Researcher: The target is a serine/threonine protein phosphatase from Acuticoccus: MNADLPEGVRVYAIGDVHGCAKMLDRLLALIDEDLAADPATSVVEVFLGDYVDRGPDCAAVLKRVGEEVPGRERVRLMGNHEQAMIAALADGTMMSRWLAFGGDATLRSYGIEPNDWKHDPQALQPIVQSVLPRRDLELLTRLAYSHRIGGVIFVHAGIRPGVPLEEQSSSDMIWIREEFLTHSGPFPAFVVHGHTPVDAPEVTPWRANVDTGAVYGGALTAIVLEAGRRHRFLSVPHG

The starting binder is a nanobody: QVQLQESGGGLVQAGGSLRLSCAASGNISDDDPMGWYRQAPGKEREFVAAIDYGGFTNYADSVKGRFTISRDNAKNTVYLQMNSLKPEDTAVYYCASLFTDYWGQGTQVTVSS

In silico complex, binder last:
Amino acid sequence: MNADLPEGVRVYAIGDVHGCAKMLDRLLALIDEDLAADPATSVVEVFLGDYVDRGPDCAAVLKRVGEEVPGRERVRLMGNHEQAMIAALADGTMMSRWLAFGGDATLRSYGIEPNDWKHDPQALQPIVQSVLPRRDLELLTRLAYSHRIGGVIFVHAGIRPGVPLEEQSSSDMIWIREEFLTHSGPFPAFVVHGHTPVDAPEVTPWRANVDTGAVYGGALTAIVLEAGRRHRFLSVPHG
Amino acid sequence: QVQLQESGGGLVQAGGSLRLSCAASGNISDDDPMGWYRQAPGKEREFVAAIDYGGFTNYADSVKGRFTISRDNAKNTVYLQMNSLKPEDTAVYYCASLFTDYWGQGTQVTVSS
Repeated sequence: MNADLPEGVRVYAIGDVHGCAKMLDRLLALIDEDLAADPATSVVEVFLGDYVDRGPDCAAVLKRVGEEVPGRERVRLMGNHEQAMIAALADGTMMSRWLAFGGDATLRSYGIEPNDWKHDPQALQPIVQSVLPRRDLELLTRLAYSHRIGGVIFVHAGIRPGVPLEEQSSSDMIWIREEFLTHSGPFPAFVVHGHTPVDAPEVTPWRANVDTGAVYGGALTAIVLEAGRRHRFLSVPHG
Repeated sequence: QVQLQESGGGLVQAGGSLRLSCAASGNISDDDPMGWYRQAPGKEREFVAAIDYGGFTNYADSVKGRFTISRDNAKNTVYLQMNSLKPEDTAVYYCASLFTDYWGQGTQVTVSS
């Protein structure tokens, strides 16, 4: 597909990371190499959400996602796993649910063993708040639910069919699956998303799914979009 | 409205097995992660196992290697296979949706020596 983007803008949109920091480092290096070989006037990196939970190096992923890179705009979207983390940090009664969902791996990456608190998981709330670096806590406050560039919308999960973009719920944008994935279009914009893992990146006339299941042994993938050019993929294998 | 219905509980000898089922009904998406929790008399409800739409699983340490959670998305049904049961597993077992906060009424599991 040829993206409806402003002239001179190149976008790299990165799928679900889930703590796969080594893979993220390699993918970011591929992006650097791509730009060195074929420079762009304006560069936007879009992180599609789900940086934390399940994988081995969630703390390292949040650090990397939060870093600024001169000459690039970075857009950081909310995944349902970041929302679950934020909820648990704000309300200790949500801690057990987040841990069950994969937040135990996130806490371990910060040196906290959640099993030591299995009988009182609410007590983890103030502990996690004291252990997390301020930069990571501040990053979580800056996550957006969606981002639009020209005729392309970037969102973690998708959008509800038949609902205008400005009326989309934040819950749908980070949780939706089947109602969005099985819809044949049209949508009011081309949707770039992750959230539901696929074996290989998937592109239809109306959406691109970039979640290739990095934490589950698949690749970590970025889609490359640029006006007047077909979409491309950059991928790094699991490892 | 969503309803969760557990089945498969009962009385079993130590070392035995049971399979719990949780059927979900309603018009709301079942993409929400599902879990099993249990509550023994006089104790707090505790986490047992969780599964999401994509097959991610997580288990409490006390049941790892003995219990297996699975999900049939076409049937909106979650299962808990419980092997090598111990008297300490005696509890009411609840099925729940983790983020929409629906709960079943529970099913009793009793493990006798």

Numbering runs sequentially along each chain, with no antibody scheme. How does the nanobody sit?

Modeller: The structures are computed, so every effect on binding is a prediction, not a measurement. In the binder's CDR1, D31 lies against target R177, and P33 against target F101 and W175. In CDR2, D52 forms a salt bridge with target R54, Y53 meets target R177, and F56 rests beside target F101. Binder F47, A50 and N58 gather around target A100, while framework D61 hydrogen-bonds to target N115. From CDR3, F99 reaches target F101 and W175, and binder D101 pairs with target R97.

Researcher: What does D52N+Y53L do to the binder, given those contacts with target R54 and R177?

Modeller: Predicted affinity is far lower, and the variant has no reliable placement. Asparagine cannot keep the salt bridge and leucine lacks the aromatic ring, so either loss could be responsible.

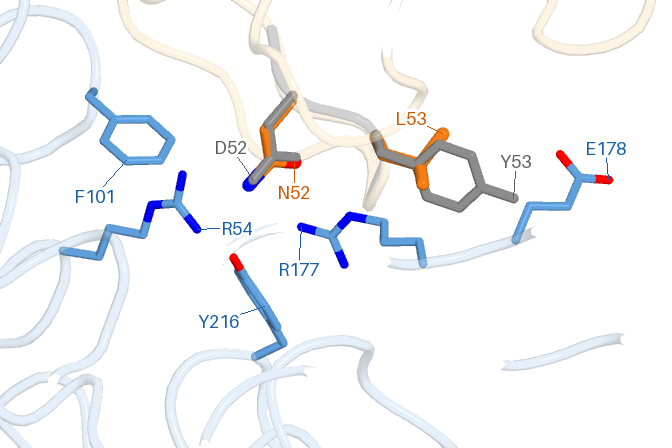
D52N+Y53L laid onto the earlier pose near target R54 and R177, with old side chains gray, new ones orange and target residues blue. Here and below, any dashes link polar atoms that lie close in one sampled model; the discussion ignores those that don't recur across predictions.

Researcher: Binder F56 touches target R54, F101, G102 and Y216. What about F56D?

Modeller: It is expected to hurt badly. No dependable pose emerges. Aspartate might seem a partner for target R54, but the ring's broad surface probably matters more. The starting sequence remains the working design.

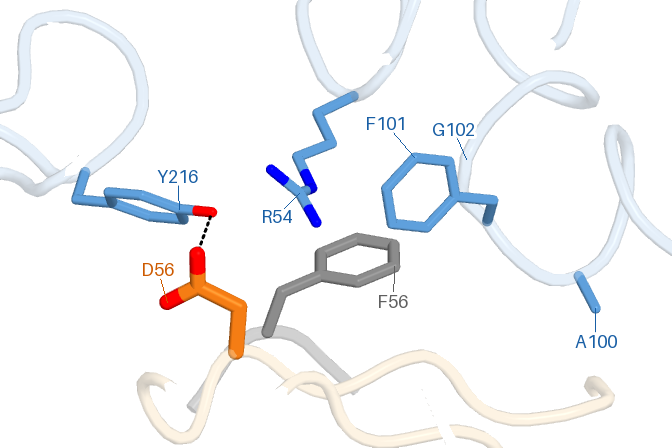
F56D beside target R54, F101, G102 and Y216.

Researcher: And D31R+A50L, changing the residues against target R177 and A100?

Modeller: This variant is predicted to bind more tightly, and both mutations enter the working design. Binder R31 forms a salt bridge with target D172, hydrogen-bonds to target S171 and leans on target W175, though it approaches the like charge of target R160. Binder L50 stays against target A100. Elsewhere, binder L98 gains contact with target R97, and binder N58 loses its bond to the backbone of target L99. The gain could come from the new polar contacts, fuller hydrophobic packing, or both.

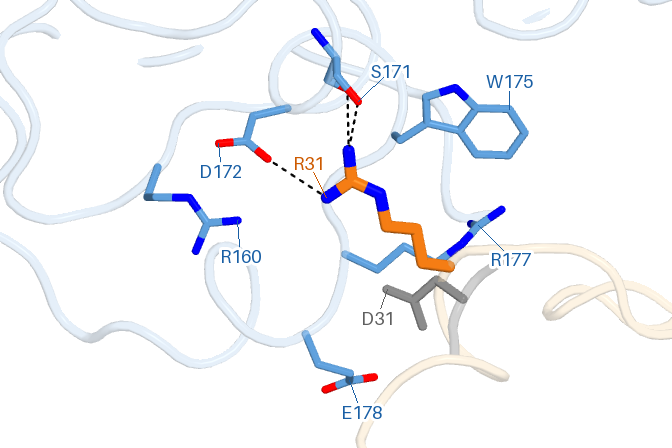
D31R among target R160, S171, D172, W175 and R177.

Researcher: Binder Y53 now touches target R177 and T196 and hydrogen-bonds to target E178. Binder F99 sits among target A84, M94, R97, F101 and W175. How does Y53S+F99V fare?

Modeller: The modelled interaction gets much weaker, with no trustworthy placement. Shrinking both aromatic residues probably removes too much contact surface, but their shares cannot be separated.

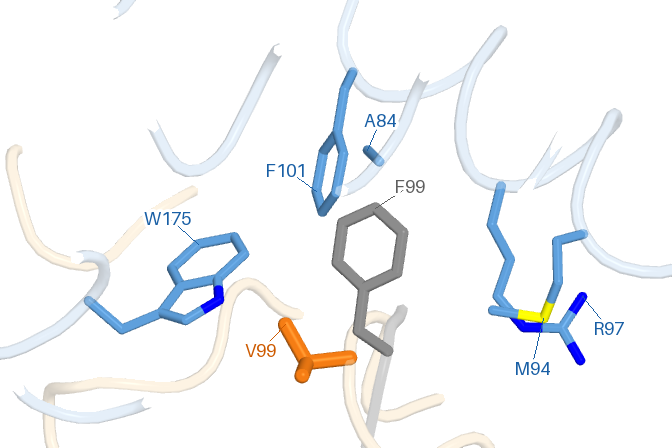
F99V amid target A84, M94, R97, F101 and W175.

Researcher: F56L+F99Y changes the binder's phenylalanines that meet target F101. What follows?

Modeller: The pair is predicted to be very harmful. Where the nanobody sits becomes uncertain. Leucine gives up a flat face, while tyrosine brings a hydroxyl into largely nonpolar surroundings, and either might fit poorly.

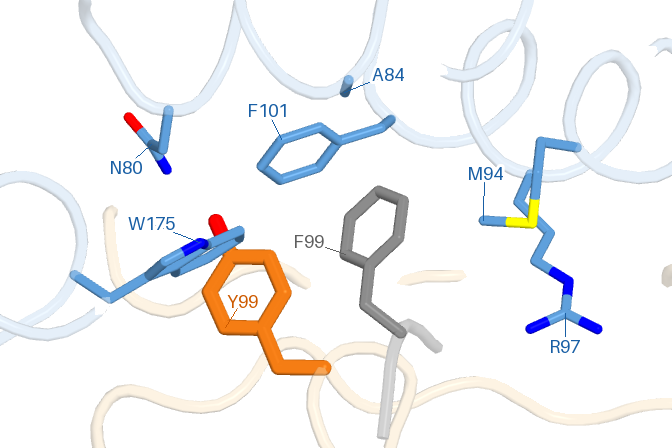
F99Y laid onto the earlier pose, near target N80, A84, M94, R97, F101 and W175.

Researcher: What about F56N+D101F, replacing the ring beside target Y216 and the acid paired with target R97?

Modeller: That variant is predicted to bind far more weakly. Its contacts cannot be read with confidence. It gives up aromatic packing and a salt bridge together, and both are plausible causes.

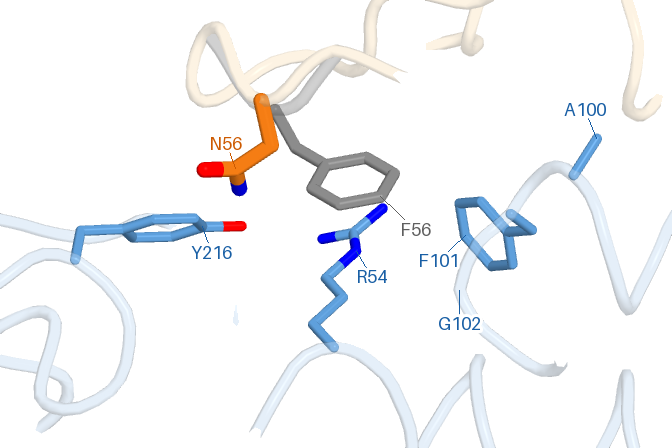
F56N laid onto the earlier pose, beside target R54, F101, G102 and Y216.

Researcher: Binder P33 rests on target F101 and W175, and binder D101 still pairs with target R97. What does P33G+D101S do?

Modeller: Predicted affinity drops steeply. Binder G33 only grazes target F101, and binder S101 hardly reaches target R97. Binder L98 also loses target F101, and binder F99 loses target M94. The smaller residues seem to loosen the whole patch, and glycine may make CDR1 more flexible.

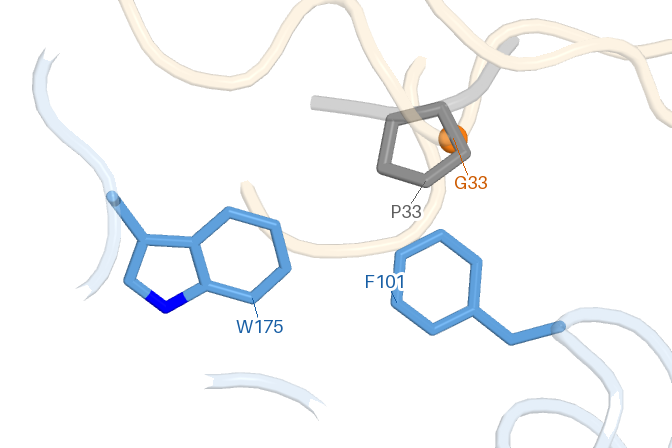
P33G next to target F101 and W175.

Researcher: And P33L+F99V, where both original residues touch target F101 and W175?

Modeller: It is expected to hurt greatly, and no convincing pose remains. Enlarging one side chain apparently does not compensate for trimming another, which suggests that shape matters here as well as hydrophobicity.

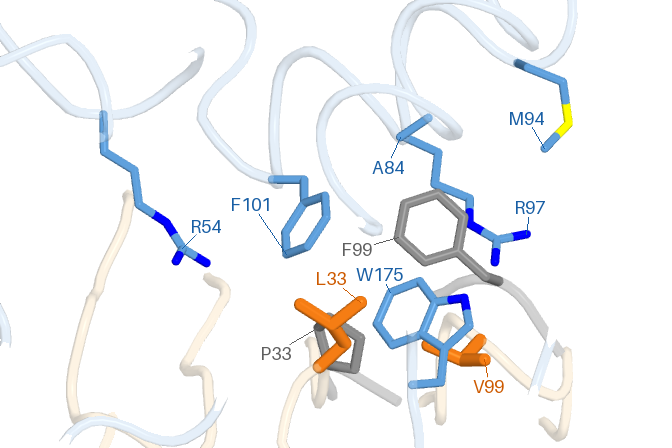
P33L+F99V with target R54, A84, M94, R97, F101 and W175.

Researcher: Y53D alone replaces the tyrosine that meets target R177, E178 and T196. How does that come out?

Modeller: The modelled interaction is much weaker. Binder D53 does form a salt bridge with target R177, but the tyrosine's other contacts disappear. Binder D30 loses contacts with target R177 and E178 and ends up near the like charge of target E179, while binder F56 loses target Y216. A new charge pair apparently cannot replace the tyrosine beside this acidic stretch.

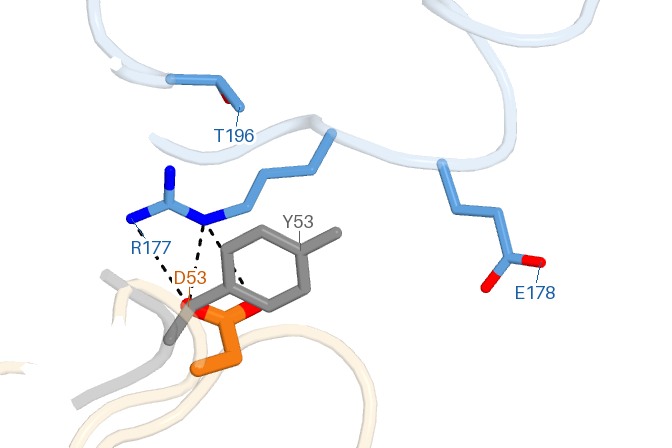
Y53D beside target R177, E178 and T196.

Researcher: Binder R31 engages target S171, D172 and W175, close to target R160. What happens with R31Y?

Modeller: It is predicted to be harmless, with no clear gain, so the working design keeps R31. The tyrosine makes no lasting target contact. Among other shifts, binder D32 gains a salt bridge with target R177, while binder D30 loses its backbone bond to that residue. Such changes may offset one another, and the arginine's contacts look dispensable.

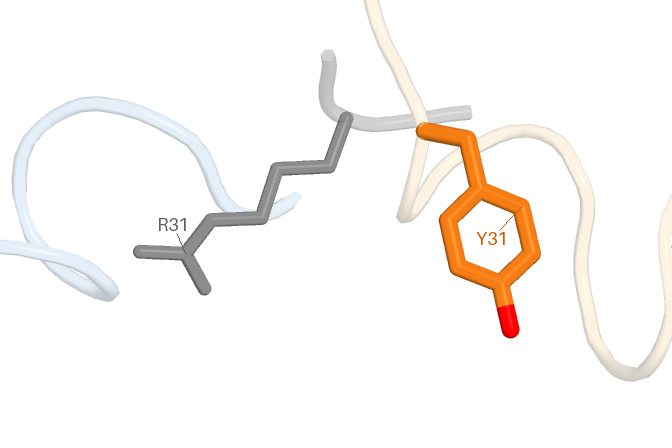
R31Y with the old binder laid onto the new pose and no target residue near enough to draw.

Researcher: What does F56D do with R31 and L50 present? The ring still touches target R54, F101, G102 and Y216.

Modeller: Predicted affinity is again far lower. Binder D56 hydrogen-bonds to target Y216, but the ring's packing is gone. Binder D30, R31 and L98 also lose contacts with target R177, D172 and R97, respectively. This suggests that the ring helps seat the rest of the interface.

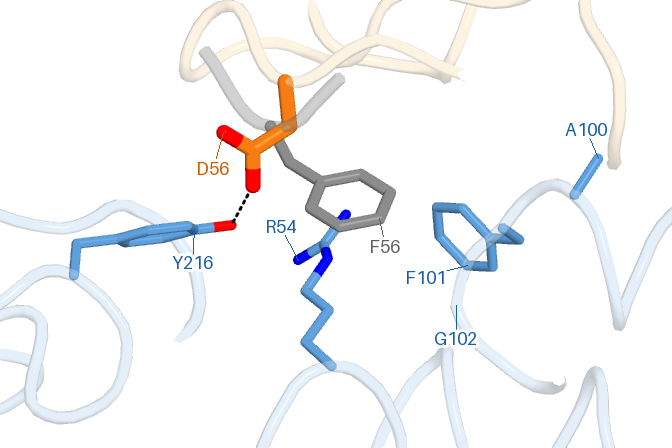
F56D with target R54, A100, F101, G102 and Y216.

Researcher: And F56W, among those same neighbours?

Modeller: The modelled interaction gets stronger, so W56 joins R31 and L50 in the working design. Tryptophan touches the same target residues, although binder Y53 loses target T196. Its larger ring probably covers the patch more fully, but the contacts alone do not establish that.

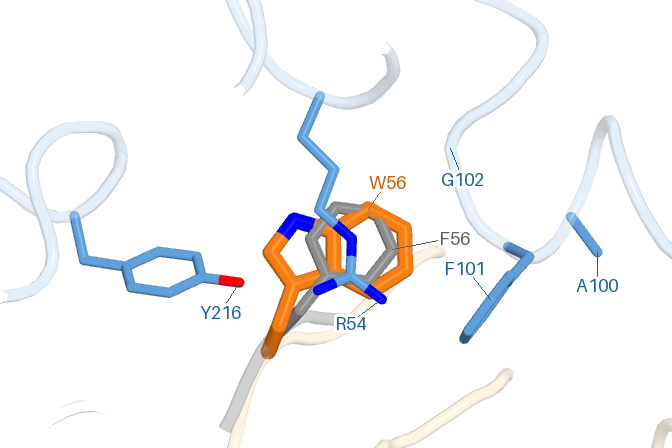
F56W against target R54, F101, G102 and Y216.

Researcher: W56D+N58I replaces that tryptophan and the asparagine bonded to the backbone of target A100. What is the effect?

Modeller: It is predicted to be severely harmful. The nanobody finds no well-defined position. Aspartate at binder position 56 was already costly alone, and isoleucine has no side chain group for hydrogen bonding, though its own cost is unknown.

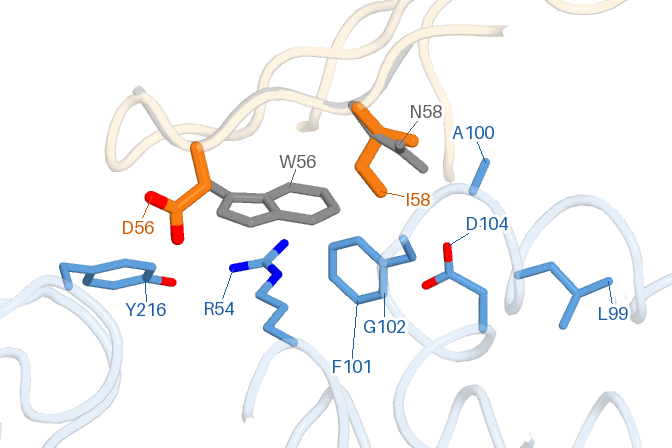
W56D+N58I laid onto the earlier pose, near target R54, A100, F101, D104 and Y216.

Researcher: What about P33L by itself, at the proline against target F101 and W175?

Modeller: The variant is predicted to bind much more weakly, and its placement is unresolved. Proline's compact ring probably fits those aromatics while restraining the loop. Leucine would lose that combination, as would the earlier glycine.

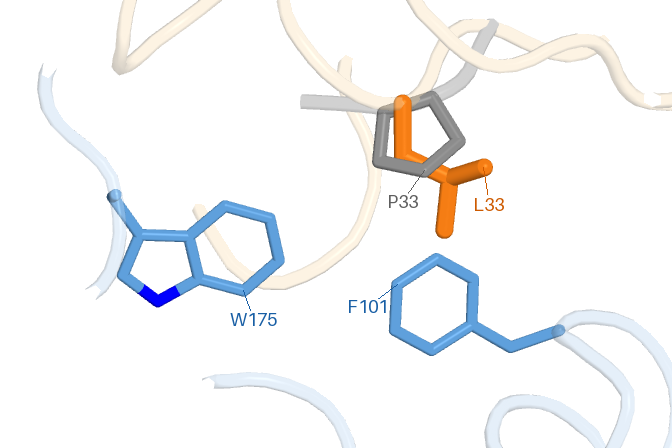
P33L beside target F101 and W175.

Researcher: Binder Y53 currently meets target R177 and E178, and binder W56 covers the patch around target G102. How does Y53H+W56L fare?

Modeller: Predicted affinity is much lower. The nanobody adopts a different pose, with its H53 at target T141 and L143, and its L56 against target Q83, Y145, S170, S171 and I174. The move more likely reflects lost anchoring than a useful alternative site.

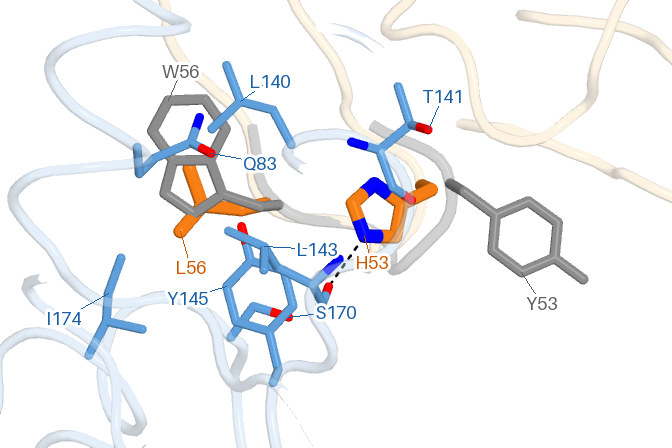
Y53H+W56L with the old binder laid onto the new pose, near target Q83, T141, L143, Y145, S170 and I174.

Researcher: Binder L50 lies against target A100. What does L50D do?

Modeller: It is expected to hurt a great deal. No credible pose is left. Burying a carboxylate against alanine would strip away its water without offering a partner charge, a cost that neither alanine nor leucine pays at this position.

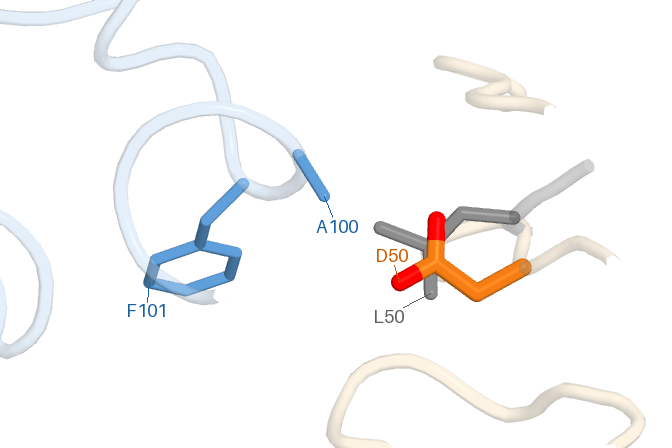
L50D next to target A100 and F101.

Researcher: And R31I, replacing the arginine that pairs with target D172, touches target W175 and sits near target R160?

Modeller: It is predicted to be helpful and enters the working design. Isoleucine has no persistent target contact. Binder S29 gains a hydrogen bond to target E179 and binder D32 a salt bridge with target R177, while binder D30 lets go of target R177 and E178. The benefit may come from CDR1 settling differently. Tyrosine also removed the charge and allowed the D32 bridge without a gain, so those changes alone do not explain it.

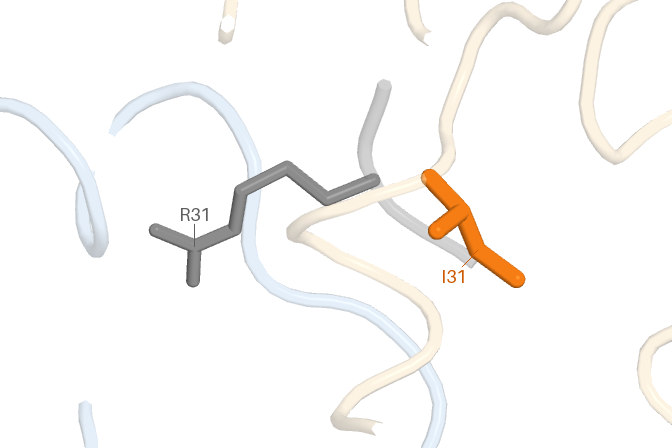
R31I with the old binder laid onto the new pose and no target residue close enough to show.

Researcher: Which design is best overall?

Modeller: The one carrying D31I+A50L+F56W relative to the start. Its predicted affinity is far higher, and its interface is modelled with confidence. The sequence is: QVQLQESGGGLVQAGGSLRLSCAASGNISDIDPMGWYRQAPGKEREFVALIDYGGWTNYADSVKGRFTISRDNAKNTVYLQMNSLKPEDTAVYYCASLFTDYWGQGTQVTVSS

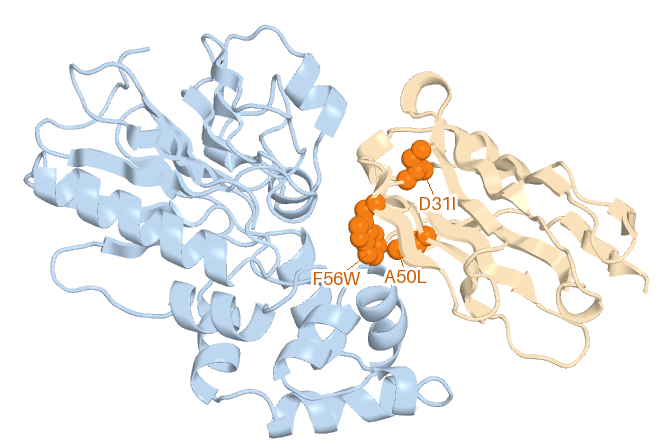
The final complex, with the target pale blue, the binder pale orange and side chains that differ from the start as orange spheres.

Researcher: What does this target want from a binder?

Modeller: The predictions favor close nonpolar packing around target A100, F101 and W175. On the binder, that means proline at 33, a hydrophobic residue such as leucine at 50, and a large aromatic at 56, with tryptophan preferred to phenylalanine. Tyrosine at 53 suits target R177 and E178, offering both packing and a hydrogen bond.

They also favor keeping binder F99, the bond from binder N58 to the target backbone, and the salt bridges from binder D52 and D101 to target R54 and R97, although those positions changed only alongside others. Binder position 31 needs no direct contact, and isoleucine does well there.

The changes to avoid are aspartate at binder positions 50, 53 or 56, even with a target arginine nearby, along with replacing the proline or shrinking the interface's aromatic side chains.